A surface that mixes charged and oily side chains poses a double problem: a binder must cover the oily ones without leaving the charges stranded from water and without partners. The target here, a DUF3775 domain-containing protein from a Candidatus Melainabacteria bacterium, offered such a site, with arginines and acids flanking a helical patch of phenylalanine, leucine and methionine. The binder was a nanobody, numbered sequentially along its chain rather than by an antibody scheme.

Target sequence: MSVLKLTKTLDAEIVLEIIKLSDQSRNTERLMFQKLMTNQTQADAESPKRSLIDVLNSMSDEQVIELTALMWLGRGDYANETVKDAYLDALEVARKAFKREEVGYLVDKPLKAYLLKAMEFEADGAL

Starting nanobody: QVQLQESGGGSVQPGGSLTLSCAASGYTSGIRAMGWFRQAPGKENEGVAAIYVGEGSTTYADSVKGRFTISRDNAKDTVYLRMNSLKPEDTAIYYCASLSRTYDGYDYKVYWGQGTQVTVSS

A model of the two together, with the target as the first chain:
């Protein structure tokens, strides 16, 4: 089981669930539009039963702040000598700019790619 | 809500080229896929090309493969359809469409542009 040491309130189990739900949402979206492209029925245009937005809305403010910082780290927005210092730079910006509406921003990002990359940076100890 | 505005339609001779544009505005961060559809007089609306947000994968109708290319400028929320080697049978009204998540995040909707005419005639 992965251990996530960068964050204080957000653990690896929650991050991995967010990755899974993000991937599922993208697959559902692909199927919906593919059906439209081939003139199939539109009866299936609904969100998954357990949605990414439900999980994000259930998280505390600090968990959302940490998730945002972790995502930005994985996206490569912050450079520093160490992974920890790059994360802390991202965290300061995320905390300062935080509004609850940030959930809407996060749900639309490629969370799988960025969060996996952030976890890779922590495991490797290098950006 | 998402608003879509097509442009770039017109008349060309067979073998000619056109590039269509579709600019998205409004709640564009919720867009998960965009595509082009067309409807010729007396025919059903058909999907032409699609591009999916994220990995940027594309799909095409068999009738346009190798001739049409869909692309997206993520920074400008704009999708393009480059149409080469145009044939009279490509004559149609071309519509842009998006699959977009609603602002509350729980539903998906398809939004349509007003259409732009492409005419290919000798």
């Amino acid at each position: 089981m992965s251990v996530l040491k960068l964050t204080k309130t957000l653990d690896a189990e929650i991050v991995l669930e967010i990755i899974k739900l993000s991937d599922q949402s993208r697959n559902t979206e692909r199927l919906m539009f593919q059906k439209l492209m081939t003139n199939q029925t539109q009866a299936d245009a609904e969100s998954p039963k357990r949605s990414l937005i439900d999980v994000l809305n259930s998280m505390s403010d600090e968990q959302v702040i940490e998730l945002t910082a972790l995502m930005w780290l994985g996206r490569g927005d912050y450079a520093n000598e160490t992974v920890k210092d790059a994360y802390l730079d991202a965290l300061e910006v995320a905390r300062k700019a935080f509004k609850r509406e940030e959930v809407g921003y996060l749900v639309d990002k490629p969370l799988k790619a960025y969060l996996l990359k952030a976890m890779e940076f922590e495991a490797d100890g290098a950006l | 809500q998402v608003q879509l505005q097509e442009s770039g339609g017109g008349s060309v001779q067979p073998g000619g080229s056109l590039t269509l544009s579709c600019a998205a505005s409004g709640y564009t961060s919720g867009i998960r896929a965009m595509g082009w559809f067309r409807q010729a007089p007396g025919k059903e609306n058909e999907g032409v090309a699609a591009i999916y947000v994220g990995e940027g994968s594309t799909t095409y109708a068999d009738s346009v493969k190798g001739r049409f290319t869909i692309s997206r400028d993520n920074a400008k929320d704009t999708v393009y359809l480059r149409m080469n080697s145009l044939k009279p049978e490509d004559t149609a009204i071309y519509y842009c469409a998006s699959l977009s998540r609603t602002y509350d995040g729980y539903d998906y909707k398809v939004y349509w542009g007003q259409g732009t005419q492409v005419t290919v005639s000798s």

Nothing was measured: all structures were predicted, and every change in binding reflects a model's assessment of the interface. Each mutant was built on, and compared with, the best design up to that point, called the parent sequence.

## Mutant 1: E55V+R101G

With E55V+R101G, the complex was predicted to be far more loosely bound. In the parent sequence, E55 in the binder's CDR2 formed salt bridges with target R26 and R30, while R101 in CDR3 bridged to target E29 and D108 and packed against V107. Neither valine nor glycine can pair with a charge. The mutant had no reliable pose, and the two losses could not be weighed separately.

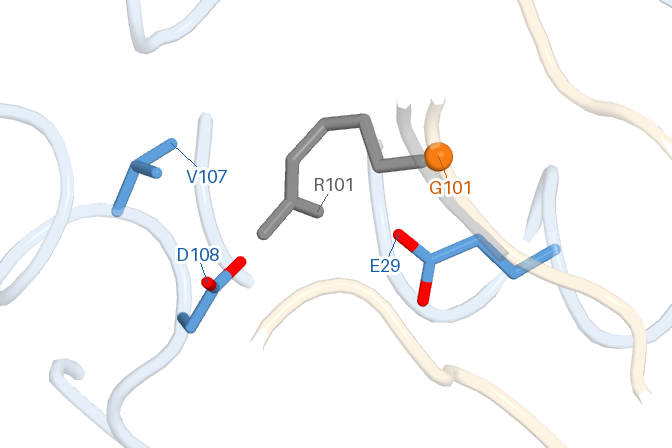
R101G overlaid on the parent pose near target E29, V107 and D108, with the old side chain in gray, the new in orange and target residues in blue. Dashes in these pictures mark polar contacts in a single prediction; only those that persist from model to model count as bonds in the text.

## Mutant 2: R101N

Under R101N, the predicted affinity fell steeply. Asparagine can form hydrogen bonds, but it is shorter than arginine and uncharged, and the model found no convincing placement for the binder. This suggested that the starting interface leaned heavily on R101 reaching both target acids, E29 and D108.

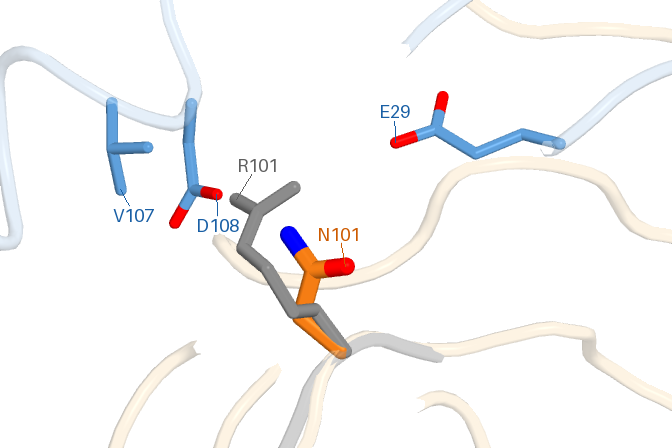
R101N overlaid on the parent pose, with target E29, V107 and D108.

## Mutant 3: G30S+E55S

The computed effect of G30S+E55S on binding was a large reduction. G30, in the binder's CDR1, had only grazed target D108, whereas E55 had paired with target R26 and R30. Losing that negative charge was a plausible cause, although replacing glycine can also restrict a loop's shape. No dependable pose emerged to distinguish these possibilities.

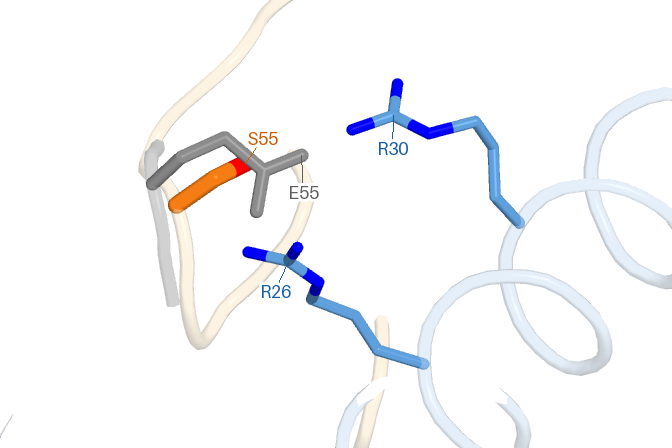
E55S overlaid on the parent pose, with target R26 and R30.

## Mutant 4: R32S+D107N

With R32S+D107N, the modelled complex seemed more loosely bound, and its pose was uncertain. R32, in CDR1, had lain against target E29, formed a salt bridge with it and hydrogen-bonded to the backbone of target D108. Serine lacks the charge and reach to do the same. The binder's D107, in CDR3, had no stable contact, making R32S the likelier, though unproven, cause.

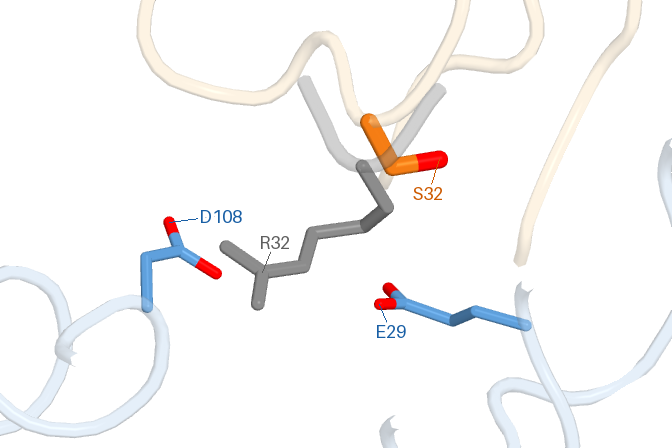
R32S shown with target E29 and D108.

## Mutant 5: G30S+R101K

Under G30S+R101K, the expected affinity dropped sharply, and the binder could not be placed with confidence. Lysine kept the positive charge at position 101, but its single amino group may have spanned target E29 and D108 less well than arginine's broad guanidinium. However, G30S, at the edge of target D108, was never tested alone and could also have been responsible.

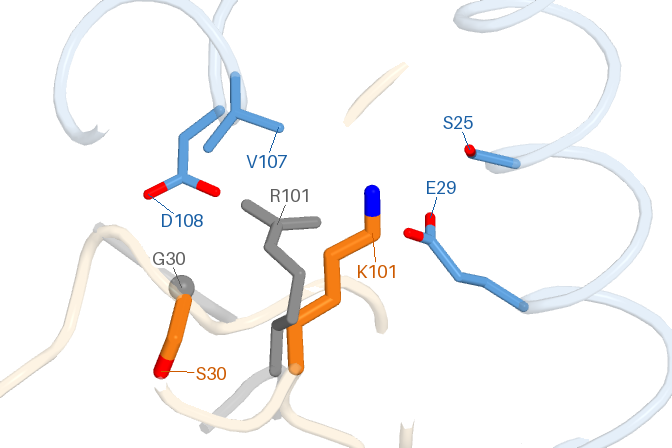
R101K and G30S overlaid on the parent pose, with target S25, E29, V107 and D108.

## Mutant 6: L99W

The predicted effect of L99W on binding was an improvement. In CDR3, leucine had rested on target E29, M32 and F33. Tryptophan kept those contacts and reached L36 too, so its larger ring probably covered the oily patch more fully.

The pose also shifted. Binder Y52 gained packing and a hydrogen bond with target E29, and the backbone of binder G105 bonded to target S47. Meanwhile, framework residue F37 left target F33 and L36, and binder R32 lost its bond to the target D108 backbone. L99W was carried forward.

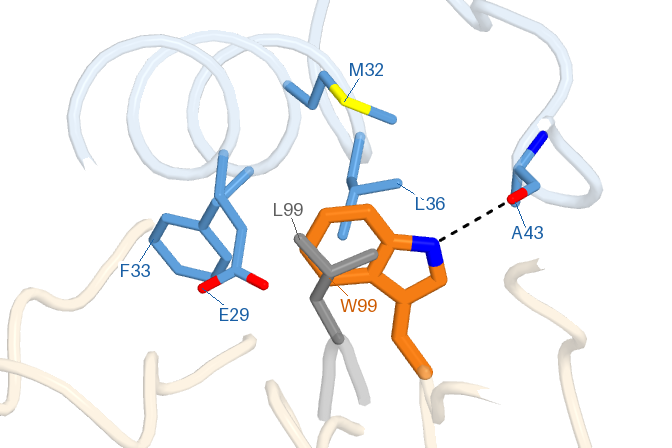
L99W shown with target E29, M32, F33, L36 and A43.

## Mutant 7: R32E+Y52P+Y106D

With R32E+Y52P+Y106D, the complex was modelled as much more loosely bound, with no trustworthy pose. Binder R32 had by now bridged target E29 and D108, so glutamate would face like charges. Proline removed the CDR2 tyrosine that lay on target E29, R30 and F33. In CDR3, aspartate replaced a ring that packed on target R50, I53 and D54 and hydrogen-bonded to D54 and N57. Any of these changes could have been costly.

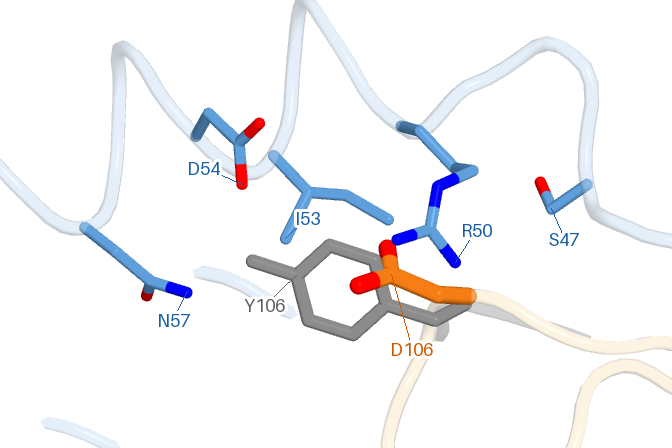
Y106D overlaid on the parent pose, with target S47, R50, I53, D54 and N57.

## Mutant 8: A33S

Under A33S, the computed affinity moved far downward. The methyl group of this CDR1 alanine had sat against target F33. Serine adds only a hydroxyl, but burying one beside a hydrophobic ring without a hydrogen-bond partner is expensive. That explanation remained an inference, since the mutant yielded no reliable pose.

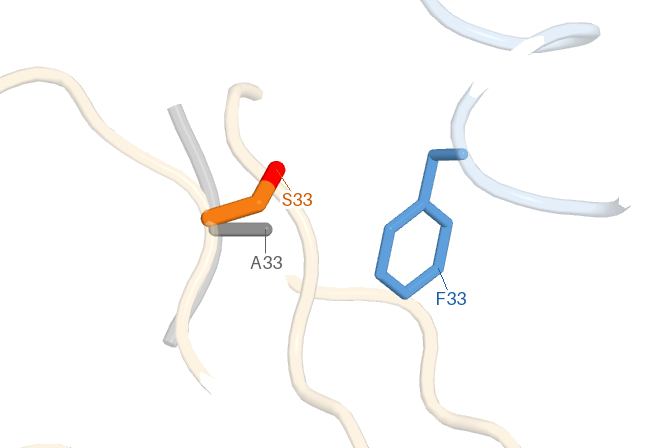
A33S overlaid on the parent pose, with target F33.

## Mutant 9: G54F+E55D

The modelled effect of G54F+E55D was an improvement in binding. G54, in CDR2, had made no lasting contact, whereas phenylalanine packed against target R26 and P110. Aromatic rings suit both arginine's flat end and proline's nonpolar ring. Next door, E55 had packed on and paired with target R30, and the shorter aspartate retained the salt bridge. The added packing offered a plausible explanation, but neither mutation was isolated. Both entered the parent sequence.

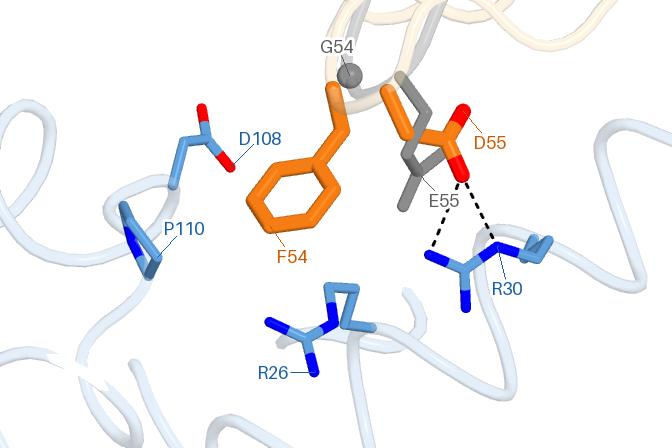
G54F and E55D shown with target R26, R30, D108 and P110.

## Mutant 10: D55Y

With D55Y, the predicted complex was far more loosely bound. The salt bridge to target R30 gave way to a hydrogen bond with target R26. Elsewhere, binder F54 slipped off target P110, R32 stopped packing on target D108, and W99 lost a hydrogen bond to the target A43 backbone. Together with the valine and serine mutants, this single mutation suggested that position 55 needed an acid, though tyrosine's bulk may have added to the cost.

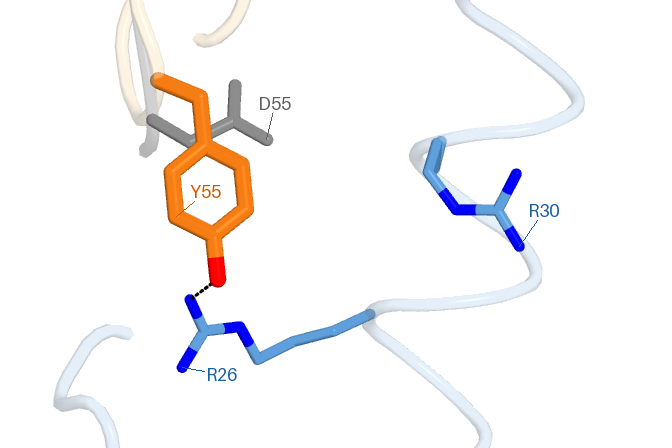
D55Y shown with target R26 and R30.

## Mutant 11: T59I+T102S+Y103R

Under T59I+T102S+Y103R, the predicted affinity moved upward. In CDR2, threonine had touched target F33 and M37; isoleucine kept both and added Q34, presenting hydrocarbon in place of a hydroxyl. In CDR3, position 102 made no steady contact before or after, and position 103 only brushed target E101 with either side chain. The contacts pointed toward T59I without establishing its share. All three mutations were kept.

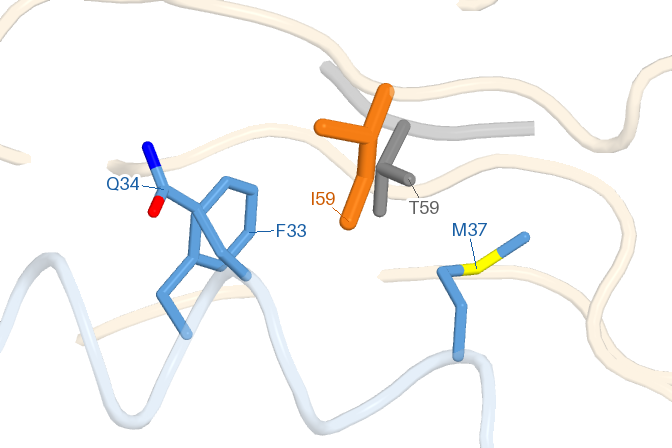
T59I shown with target F33, Q34 and M37.

## Mutant 12: F54D+R101P

The expected effect of F54D+R101P on binding was a reduction. At binder position 54, a salt bridge to target R26 replaced packing on R26 and P110. Proline at 101 gave up arginine's contacts with target V107 and D108. Binder R32 also lost its bridge to target D108, and W99 its packing on target E29. New contacts from binder Y106 and D107, including a D107 salt bridge to target R50, apparently did not compensate. Either mutation could have driven the decline.

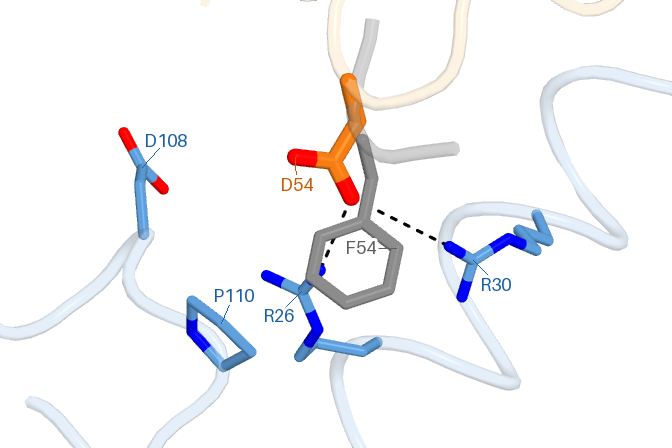
F54D shown with target R26, R30, D108 and P110.

## Mutant 13: R103I+D104E+Y106E

With R103I+D104E+Y106E, the modelled complex seemed more loosely bound. Binder positions 103 and 104 lost only glancing contacts, with target E101 and I53 respectively. Glutamate at 106 kept the backbone bond to target S47 and gained a salt bridge to R50, but gave up tyrosine's packing on I53 and hydrogen bonds to target D54 and N57. Binder G105 also lost its bond to S47. The ion pair was probably a poor trade for the ring, though Y106E was not tested alone.

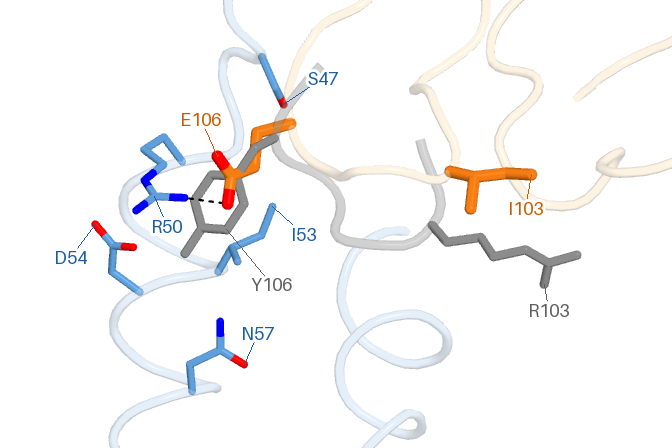
Y106E and R103I shown with target S47, R50, I53, D54 and N57.

## Mutant 14: I59V+D107E

Under I59V+D107E, the computed affinity scarcely moved, and the parent sequence was retained. Valine still covered target F33 and M37 but no longer reached Q34, suggesting that this extra contact mattered little. Either acid at binder position 107 only skimmed target A45 and S47.

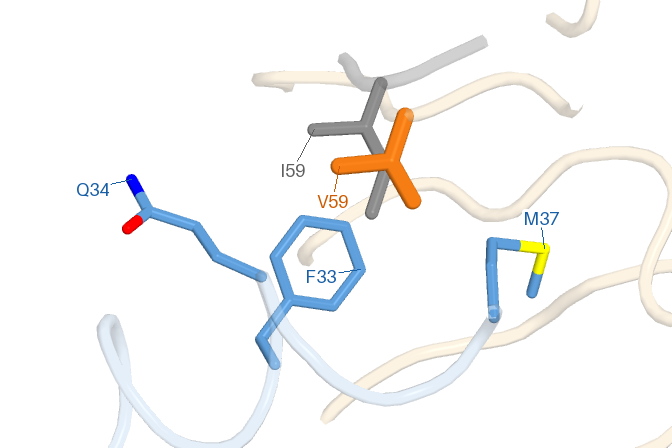
I59V shown with target F33, Q34 and M37.

## Mutant 15: R101N

The predicted effect of R101N on this parent sequence was neutral, and the mutation was not kept. Asparagine exchanged packing on target V107 and the salt bridge to D108 for hydrogen bonds with target K49 and D108. Binder Y108 gained packing on target M32, and K109 a salt bridge to target D44.

The same mutation had been very damaging in the starting design. By now, however, binder R32 paired with both E29 and D108, and added packing elsewhere may have made R101 dispensable. A mutation's effect could thus depend on its background.

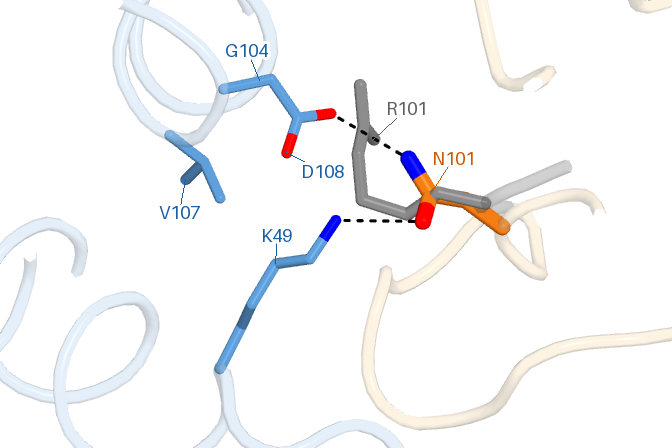
R101N shown with target K49, G104, V107 and D108.

## What the predictions favored

The best design was mutant 11, carrying G54F+E55D+T59I+L99W+T102S+Y103R. It was predicted to bind far better than the starting nanobody, with moderate confidence in its modelled interface.

Final nanobody: QVQLQESGGGSVQPGGSLTLSCAASGYTSGIRAMGWFRQAPGKENEGVAAIYVFDGSTIYADSVKGRFTISRDNAKDTVYLRMNSLKPEDTAIYYCASWSRSRDGYDYKVYWGQGTQVTVSS

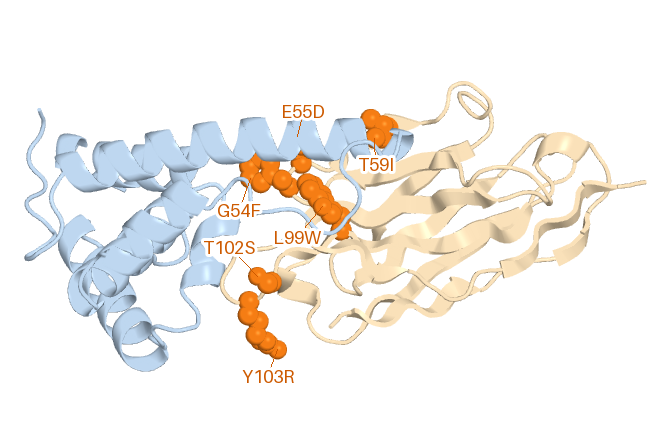
The final complex, with the target in pale blue, the binder in pale orange and side chains that differ from the start as orange spheres.

The predictions favored nonpolar cover for the target's M32, F33, L36 and M37: tryptophan at binder position 99, alanine at 33, and isoleucine or valine at 59. Around this core they favored matched charges, with an acid at 55 facing target R30 and arginine at 32 facing target E29 and D108. Arginine at 101 was important in the starting design but could later give way to asparagine.

With less direct evidence, they also favored aromatic rings at 52 against target E29, R30 and F33, at 54 against R26 and P110, and at 106 against R50 and I53, within hydrogen-bonding reach of target D54 and N57. The changes to avoid were a hydroxyl at 33, loss of the acid at 55 and, more tentatively, removing the positive charge at 32 or trading a well-packed ring at 54 or 106 for a salt bridge.